Student: The target is a predicted Fe-Mo cluster-binding protein of the NifX family from Eubacteriales, or possibly one domain of it.

Target sequence: MANDIYRVAVASSDGIVVNSHFGRAGKFYIYQISEEEELKLIEERKVVPVCEGGNHNDEKLNENLNRLKDCDFILASRIGDGAAFAASKKGIEGFEIPGIIEESILQLLKYIKLKKLFE

Starting minibinder: SRREELNATFDELEREIRALMRRLRAAQAAGGAGGEAEIRRNRGILRDLEAKLHYIVKKESFPAREEMGPETERKRQRKLRKLTGVDNQ

Co-folded model of the target and the binder:
């Protein structure tokens, strides 16, 4: 059977844990993941934080989402409702799954596999 | 642990979803008025299961205000040591 491949943007300050709020993250770790639970880090992608200094900027939000448009999912410790909605309009689903990156991705994969059963 | 409990919940949901999808497909293949009623009932149940899955993933996987516990920090420190190397293992 063909296995689907996904890209996940992980908000992390250290590349080990999902510990960053989406709007304050200056870096995303881009993972390619498969339904067979093969995980591959493919890029560290730097961004300008959307909420740097407490300022909110819808243009910066849109720019960061555009830089992530090759991704299917975002993992962060927190994602504001407005940012999650904006991401969803670009086909990017956000999840708040803090923890060790690989463990959080494996939990995301369980959700993906279960959701496909409804199709 | 909470993660183990969540995985067990996902396993149970998987079994329920697969069983109901099999029944739905069988009822669709059978057709007729009796099949239509069975299809409607099963789709309602599947809709409820899908809502339960969304709730678990979005609301119960991790408390919104909690970040990480001591076990996760221990795992983080172990991974950090492996990445940086430790001379006196």

How does this binder sit on the target?

Tutor: It uses two helices. On the first, F10 lies against target K110 and L114, and I17 against target L117 and F118. On the second, L46, L49 and L53 cover that same target helix, and V57 reaches target F95. Farther along, binder R76, K79, L80 and L83 gather around I16 in a target loop. Every structure and binding outcome here comes from computation rather than experiment.

Student: What does the mutation K58L do in the binder's second helix?

Tutor: The design is expected to be a weaker binder than the start. K58 forms a salt bridge with target E93 and a hydrogen bond to the backbone of target G94. Leucine can make neither and finds no lasting contact, which suggests that this strand suits a long, positively charged partner. K58 stays.

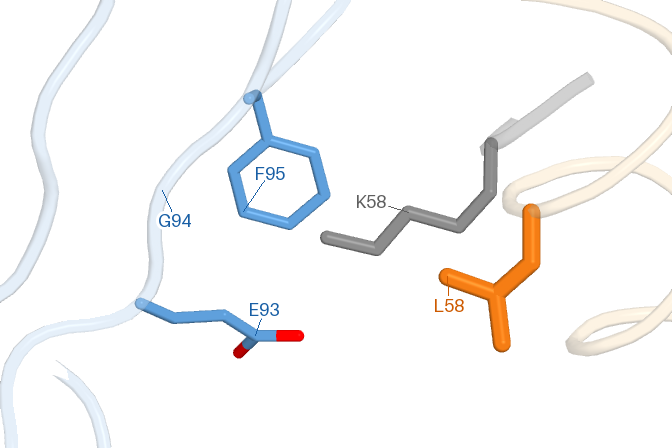
K58L beside target E93, G94 and F95, with the old side chain gray, the new one orange and target residues blue. Dashes in these pictures mark polar contacts in a single prediction; some don't hold up in repeat predictions, and the text doesn't count them.

Student: And R76W, farther along that helix?

Tutor: It underperforms the start in silico by a wide margin. R76 pairs its charge with target D14 while resting against target I16 and V17. With tryptophan, the binder cannot be placed reliably, so the new contacts are unknown. Losing the charge and adding a rigid, bulky ring are both plausible causes. Arginine is retained.

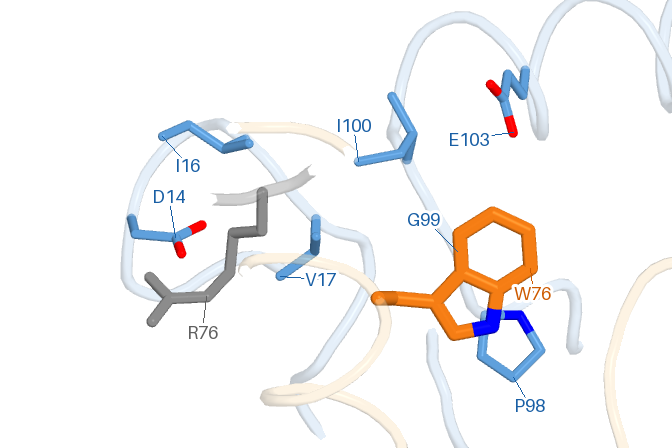
R76W laid onto the earlier design's pose, near target D14, I16 and V17.

Student: How does F62Y, also in the second helix, compare?

Tutor: It comes out about level with the start in silico. F62 touches target P98, whereas tyrosine touches neighboring I97, and binder M68 picks up target N19. One aromatic contact seems to replace another of similar value, so the start remains the best design so far.

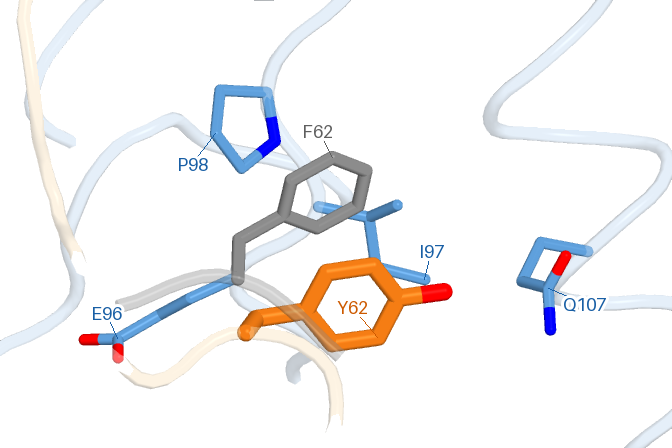
F62Y with target E96, I97, P98 and Q107.

Student: What about E14Y in the first helix?

Tutor: A weaker binder is expected, so E14 stays. Glutamate lies against target L114, while tyrosine shifts to target K113 and L117. Binder R18, L53 and V57 also lose their respective contacts with target L117, Y111 and F95. The larger ring may unsettle the packing of both helices.

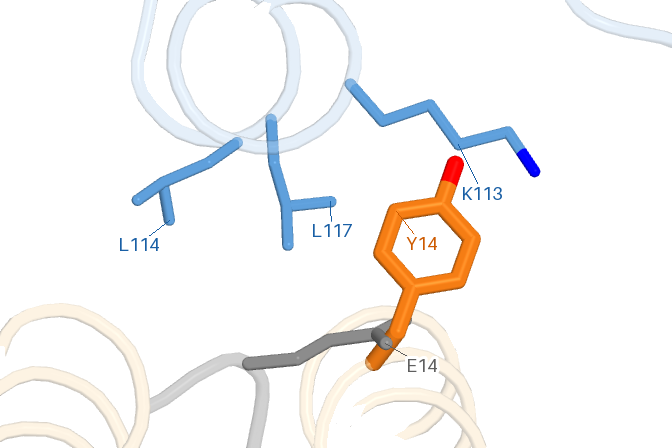
E14Y near target K113, L114 and L117.

Student: And F10I, a turn earlier?

Tutor: This design underperforms the start in silico and is set aside. Isoleucine touches target K110 and L114 just as phenylalanine does. Binder D11 gains a salt bridge with target K110, but binder R65 approaches the similarly charged target R78. Isoleucine's branch next to the backbone may fit this helical site poorly, though the contacts do not settle the cause.

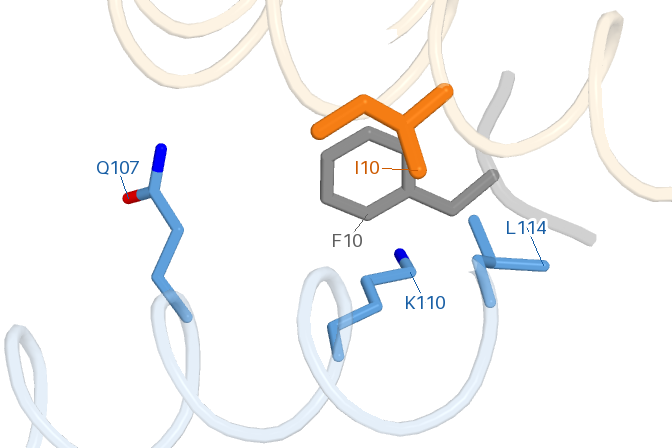
F10I beside target Q107, K110 and L114.

Student: What happens with H54D in the second helix?

Tutor: It is expected to be a stronger binder and becomes the best design so far. Histidine only grazes target Y111 and K115, whereas aspartate forms a salt bridge with that lysine. Binder L53 also meets target K115. The new charge pair probably outweighs the loss of the hydrogen bond between binder K58 and target G94.

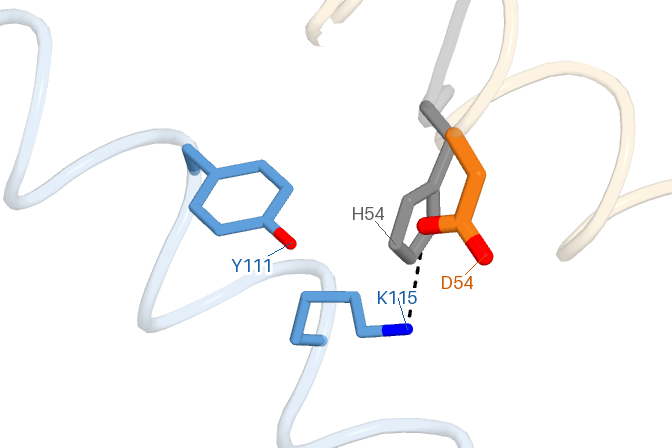
H54D with target Y111 and K115.

Student: With D54 in place, what does R65Y do in the same helix?

Tutor: It outperforms the H54D design in silico and is carried forward. Arginine has no consistent partner, but tyrosine settles against target V17, N19, P98 and G99, with a backbone hydrogen bond to target S77. Binder M68 and T72 each give up some packing. Even so, a ring spanning these target loops seems to put an idle position to use.

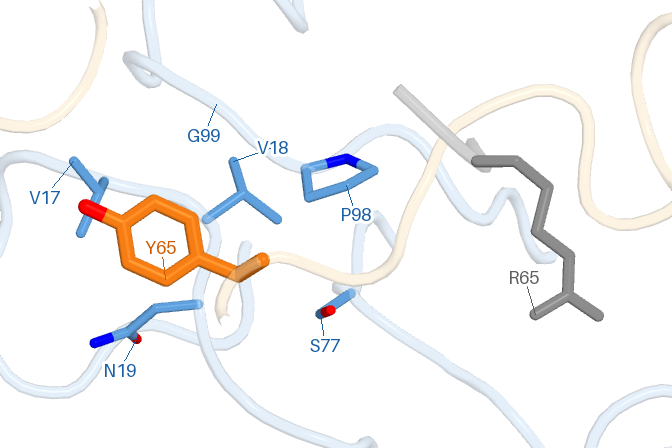
R65Y near target V17, N19, S77, P98 and G99, with the old binder laid onto the new pose.

Student: How about K79L, toward the end of the second helix?

Tutor: Predicted binding is essentially unchanged, and the mutation is not kept. Leucine preserves lysine's contacts with target I16 and I100 but drops the salt bridge to target E102. In this design, that charge pair apparently adds little, or nonpolar packing makes up for it.

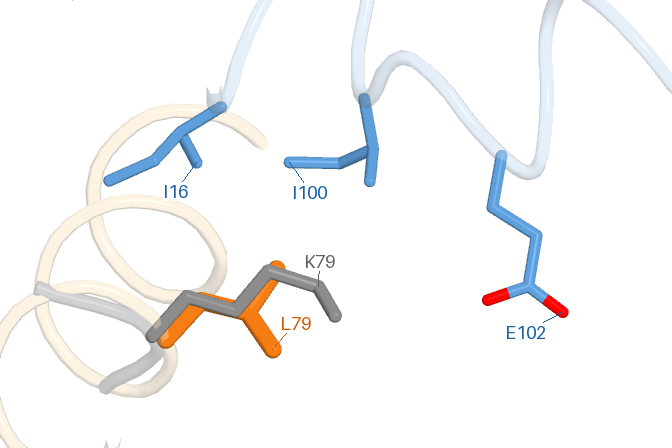
K79L beside target I16, I100 and E102.

Student: And S61L, in the middle of that helix?

Tutor: In silico it underperforms the best design so far, so serine stays. Neither side chain holds on to the target. Elsewhere, binder L6 loses target Q107 and binder F10 loses target Y111, while binder T72 regains target I100. The effect is presumably indirect, perhaps a shift in how the helices sit.

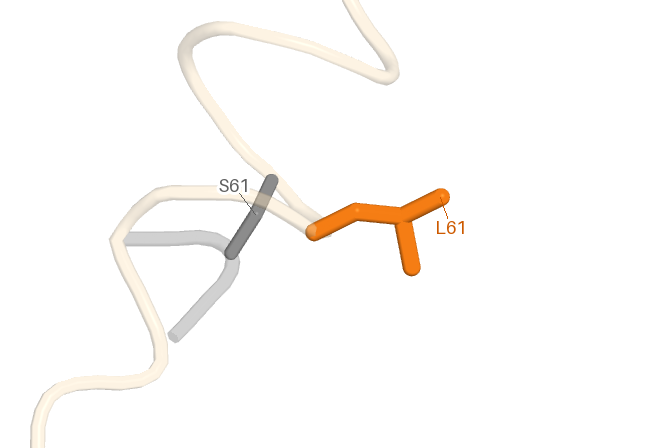
S61L, with no target residue close enough to be drawn.

Student: What does N7R do near the start of the first helix?

Tutor: The result is expected to be a weaker binder. N7 hydrogen-bonds to target Q107 and leans on target K110, whereas arginine merely brushes that glutamine. Nearby, binder R3 and L6 lose contacts with target E103 and Q107, respectively. The short amide seems better matched to the spacing here, and it is retained.

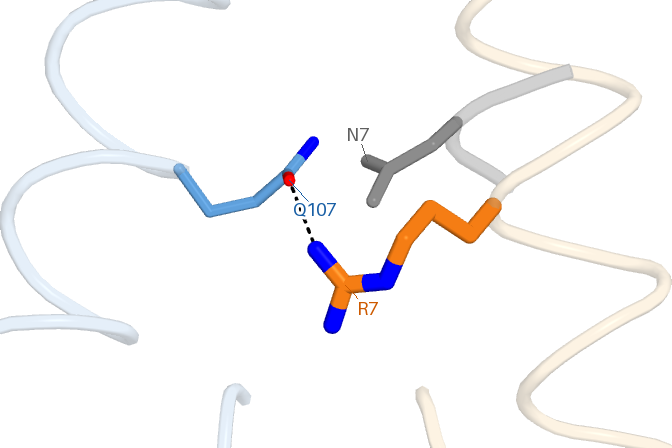
N7R near target Q107, with the old binder laid onto the new pose.

Student: And I17F, farther along the first helix?

Tutor: That design underperforms in silico, leaving I17 in place. Both side chains contact target L117 and F118. With the ring, binder L53 gains target F118 while binder R18 loses target L117. This exchange does not clearly explain the result, although the patch may suit a more compact hydrophobic group.

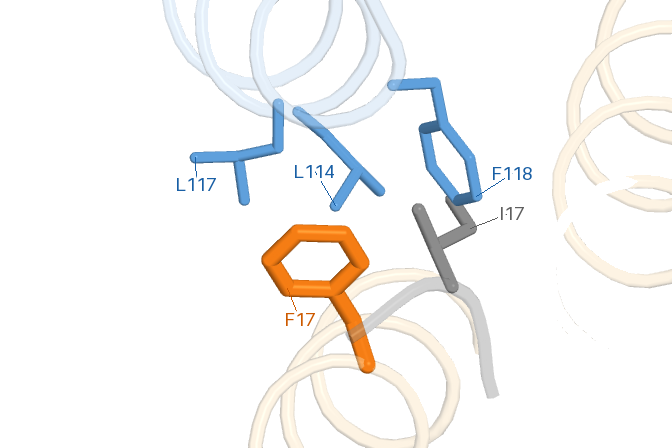
I17F with target L114, L117 and F118.

Student: Back at binder position 79, how does K79Y fare?

Tutor: It roughly ties with the best design so far in silico, so lysine remains. Like leucine, tyrosine lies against target I16 and I100 and gives up the salt bridge with target E102. The larger ring finds no additional partner.

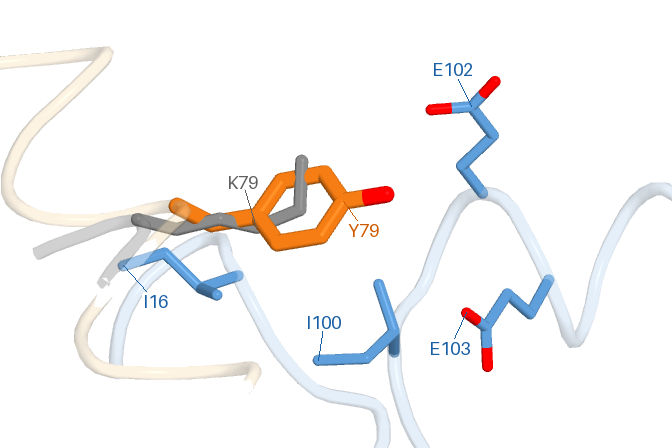
K79Y near target I16, I100, E102 and E103.

Student: What about M68I in the second helix?

Tutor: Weaker binding is expected, and M68 stays. Methionine rests on target P98 and G99, which isoleucine hardly reaches. Binder F62 also loses its contact with target P98 and its backbone hydrogen bond to target R78. A long, flexible side chain probably follows this loop better than a shorter, branched one.

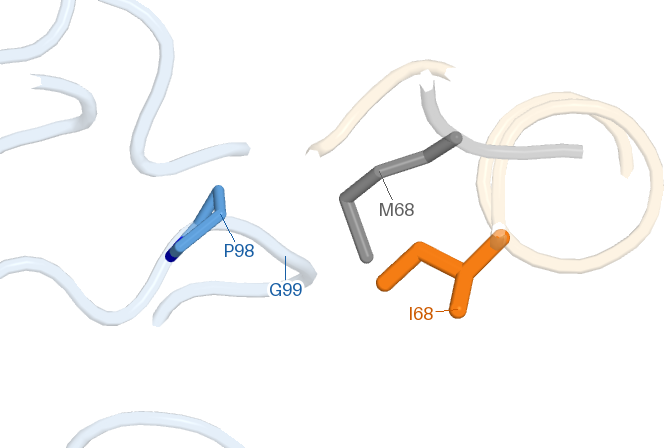
M68I beside target P98 and G99.

Student: Returning to the first helix, what does F10L do?

Tutor: It outperforms the best design so far in silico and joins D54 and Y65. Leucine keeps the contacts with target K110 and L114 but lets go of target Y111, and binder D11 gains a salt bridge with target K110. That bridge also appears with F10I, so it cannot be the whole explanation. Leucine's shape and greater comfort in a helix may matter, though the two mutations are made in different designs.

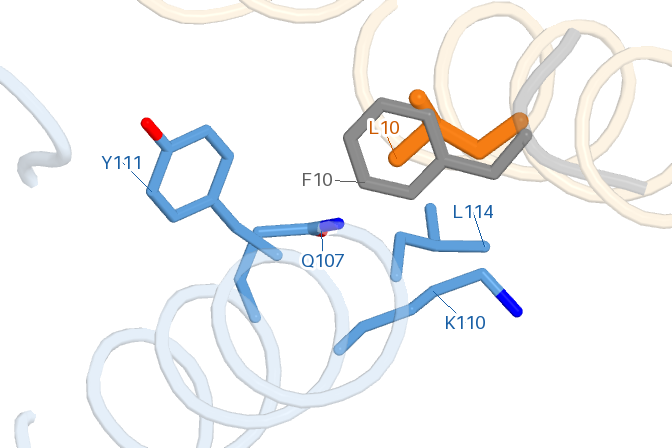
F10L with target Q107, K110, Y111 and L114.

Student: And R18I in the same helix?

Tutor: It makes no appreciable difference in silico and is not adopted. Arginine lies against target L117, while isoleucine only skims it. This contact at the edge of the interface seems to contribute little.

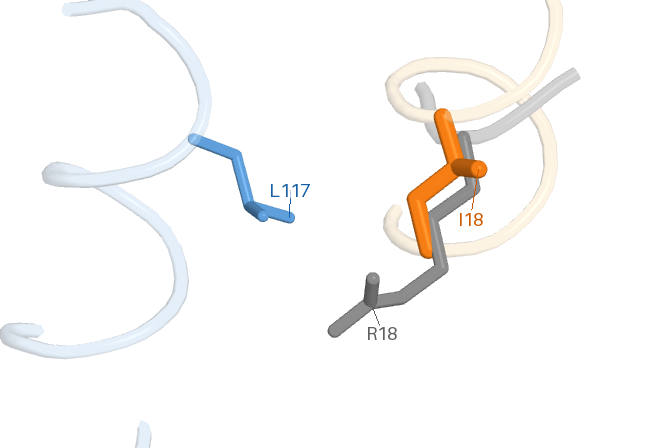
R18I beside target L117.

Student: What happens with F62R in the second helix?

Tutor: This is expected to be a stronger binder, and it becomes the best design so far. Here phenylalanine touches target I97, P98 and Q107 and has a backbone hydrogen bond to target R78. Arginine keeps the proline contact and engages target E96 through a salt bridge and a hydrogen bond between backbones. Binder Y65 gains a hydrogen bond to target Q107, while binder R3 trades hydrogen bonds for a salt bridge with target E103. Pairing with target E96, a charge that neither phenylalanine nor tyrosine can match, plausibly offsets the closeness of positive target R78.

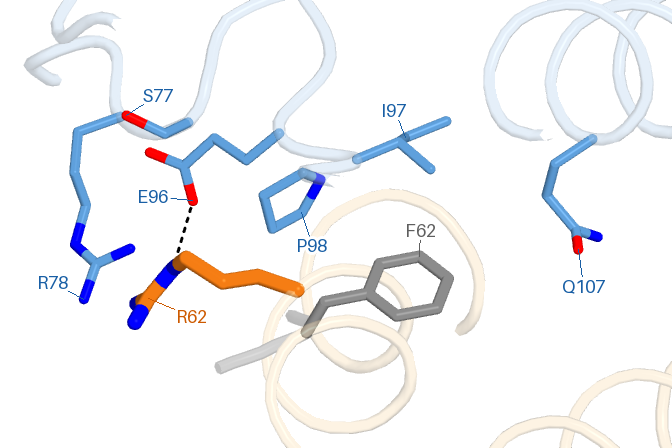
F62R among target R78, E96, I97, P98 and Q107.

Student: With R62 included, how does T72I do farther down that helix?

Tutor: It is expected to be a much weaker binder, so T72 stays. Threonine touches target G99 and I100, and isoleucine keeps only the glycine. Binder R62 loses its packing and backbone hydrogen bond with target E96, although binder K79 regains its bridge to target E102. The extra bulk may displace the helix from this loop.

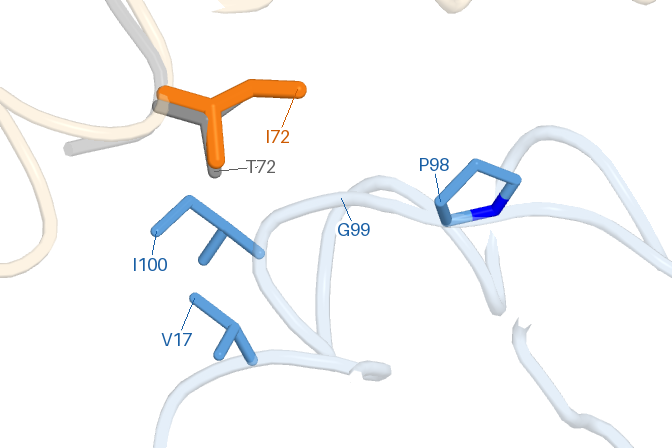
T72I near target V17, P98, G99 and I100.

Student: And K79L, now in the design carrying L10 and R62?

Tutor: Here it underperforms in silico, and lysine is kept. Both residues touch target I16 and I100, and this time lysine has no salt bridge to lose. The contacts do not explain the drop, but the comparison shows that a mutation neutral in one design can be costly in another.

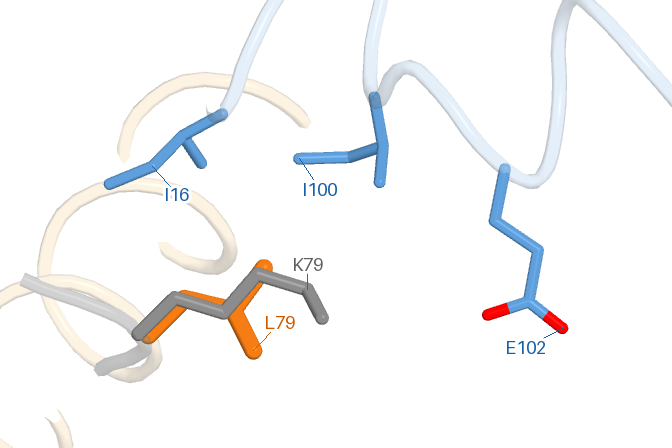
K79L with target I16, I100 and E102.

Student: Which design is best overall?

Tutor: The one combining F10L, H54D, F62R and R65Y. It far outperforms the start in silico, and its interface is predicted with confidence.

Final sequence: SRREELNATLDELEREIRALMRRLRAAQAAGGAGGEAEIRRNRGILRDLEAKLDYIVKKESRPAYEEMGPETERKRQRKLRKLTGVDNQ

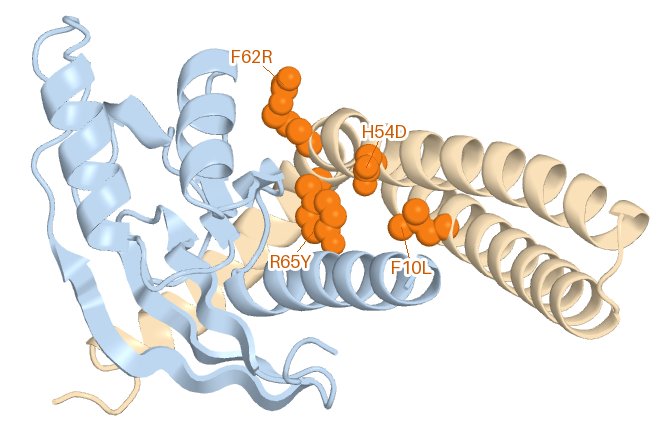
The whole final complex, with the target pale blue, the binder pale orange and side chains that differ from the start as orange spheres.

Student: So what does this target want from a binder?

Tutor: The predictions favor aliphatic side chains at binder positions 10, 17, 46, 49, 53 and 57, covering the target helix around Y111, L114, L117 and F118, with leucine preferred at 10. They also favor matched charges: binder D54 with target K115, binder K58 with target E93, binder R62 with target E96 and binder R76 with target D14. Along the target loop from I97 to I100, they favor tyrosine at binder position 65 and a small threonine at 72. Binder N7 supplies a short hydrogen-bonding group for target Q107, while binder K79, L80 and L83 cover target I16.

On the binder, the predictions argue against aromatic bulk at 14 and 17, isoleucine at 10 and 68, arginine at 7, and leucine at 58, 61 or, in the final design, 79. The heaviest predicted penalties come from tryptophan at 76 and isoleucine at 72.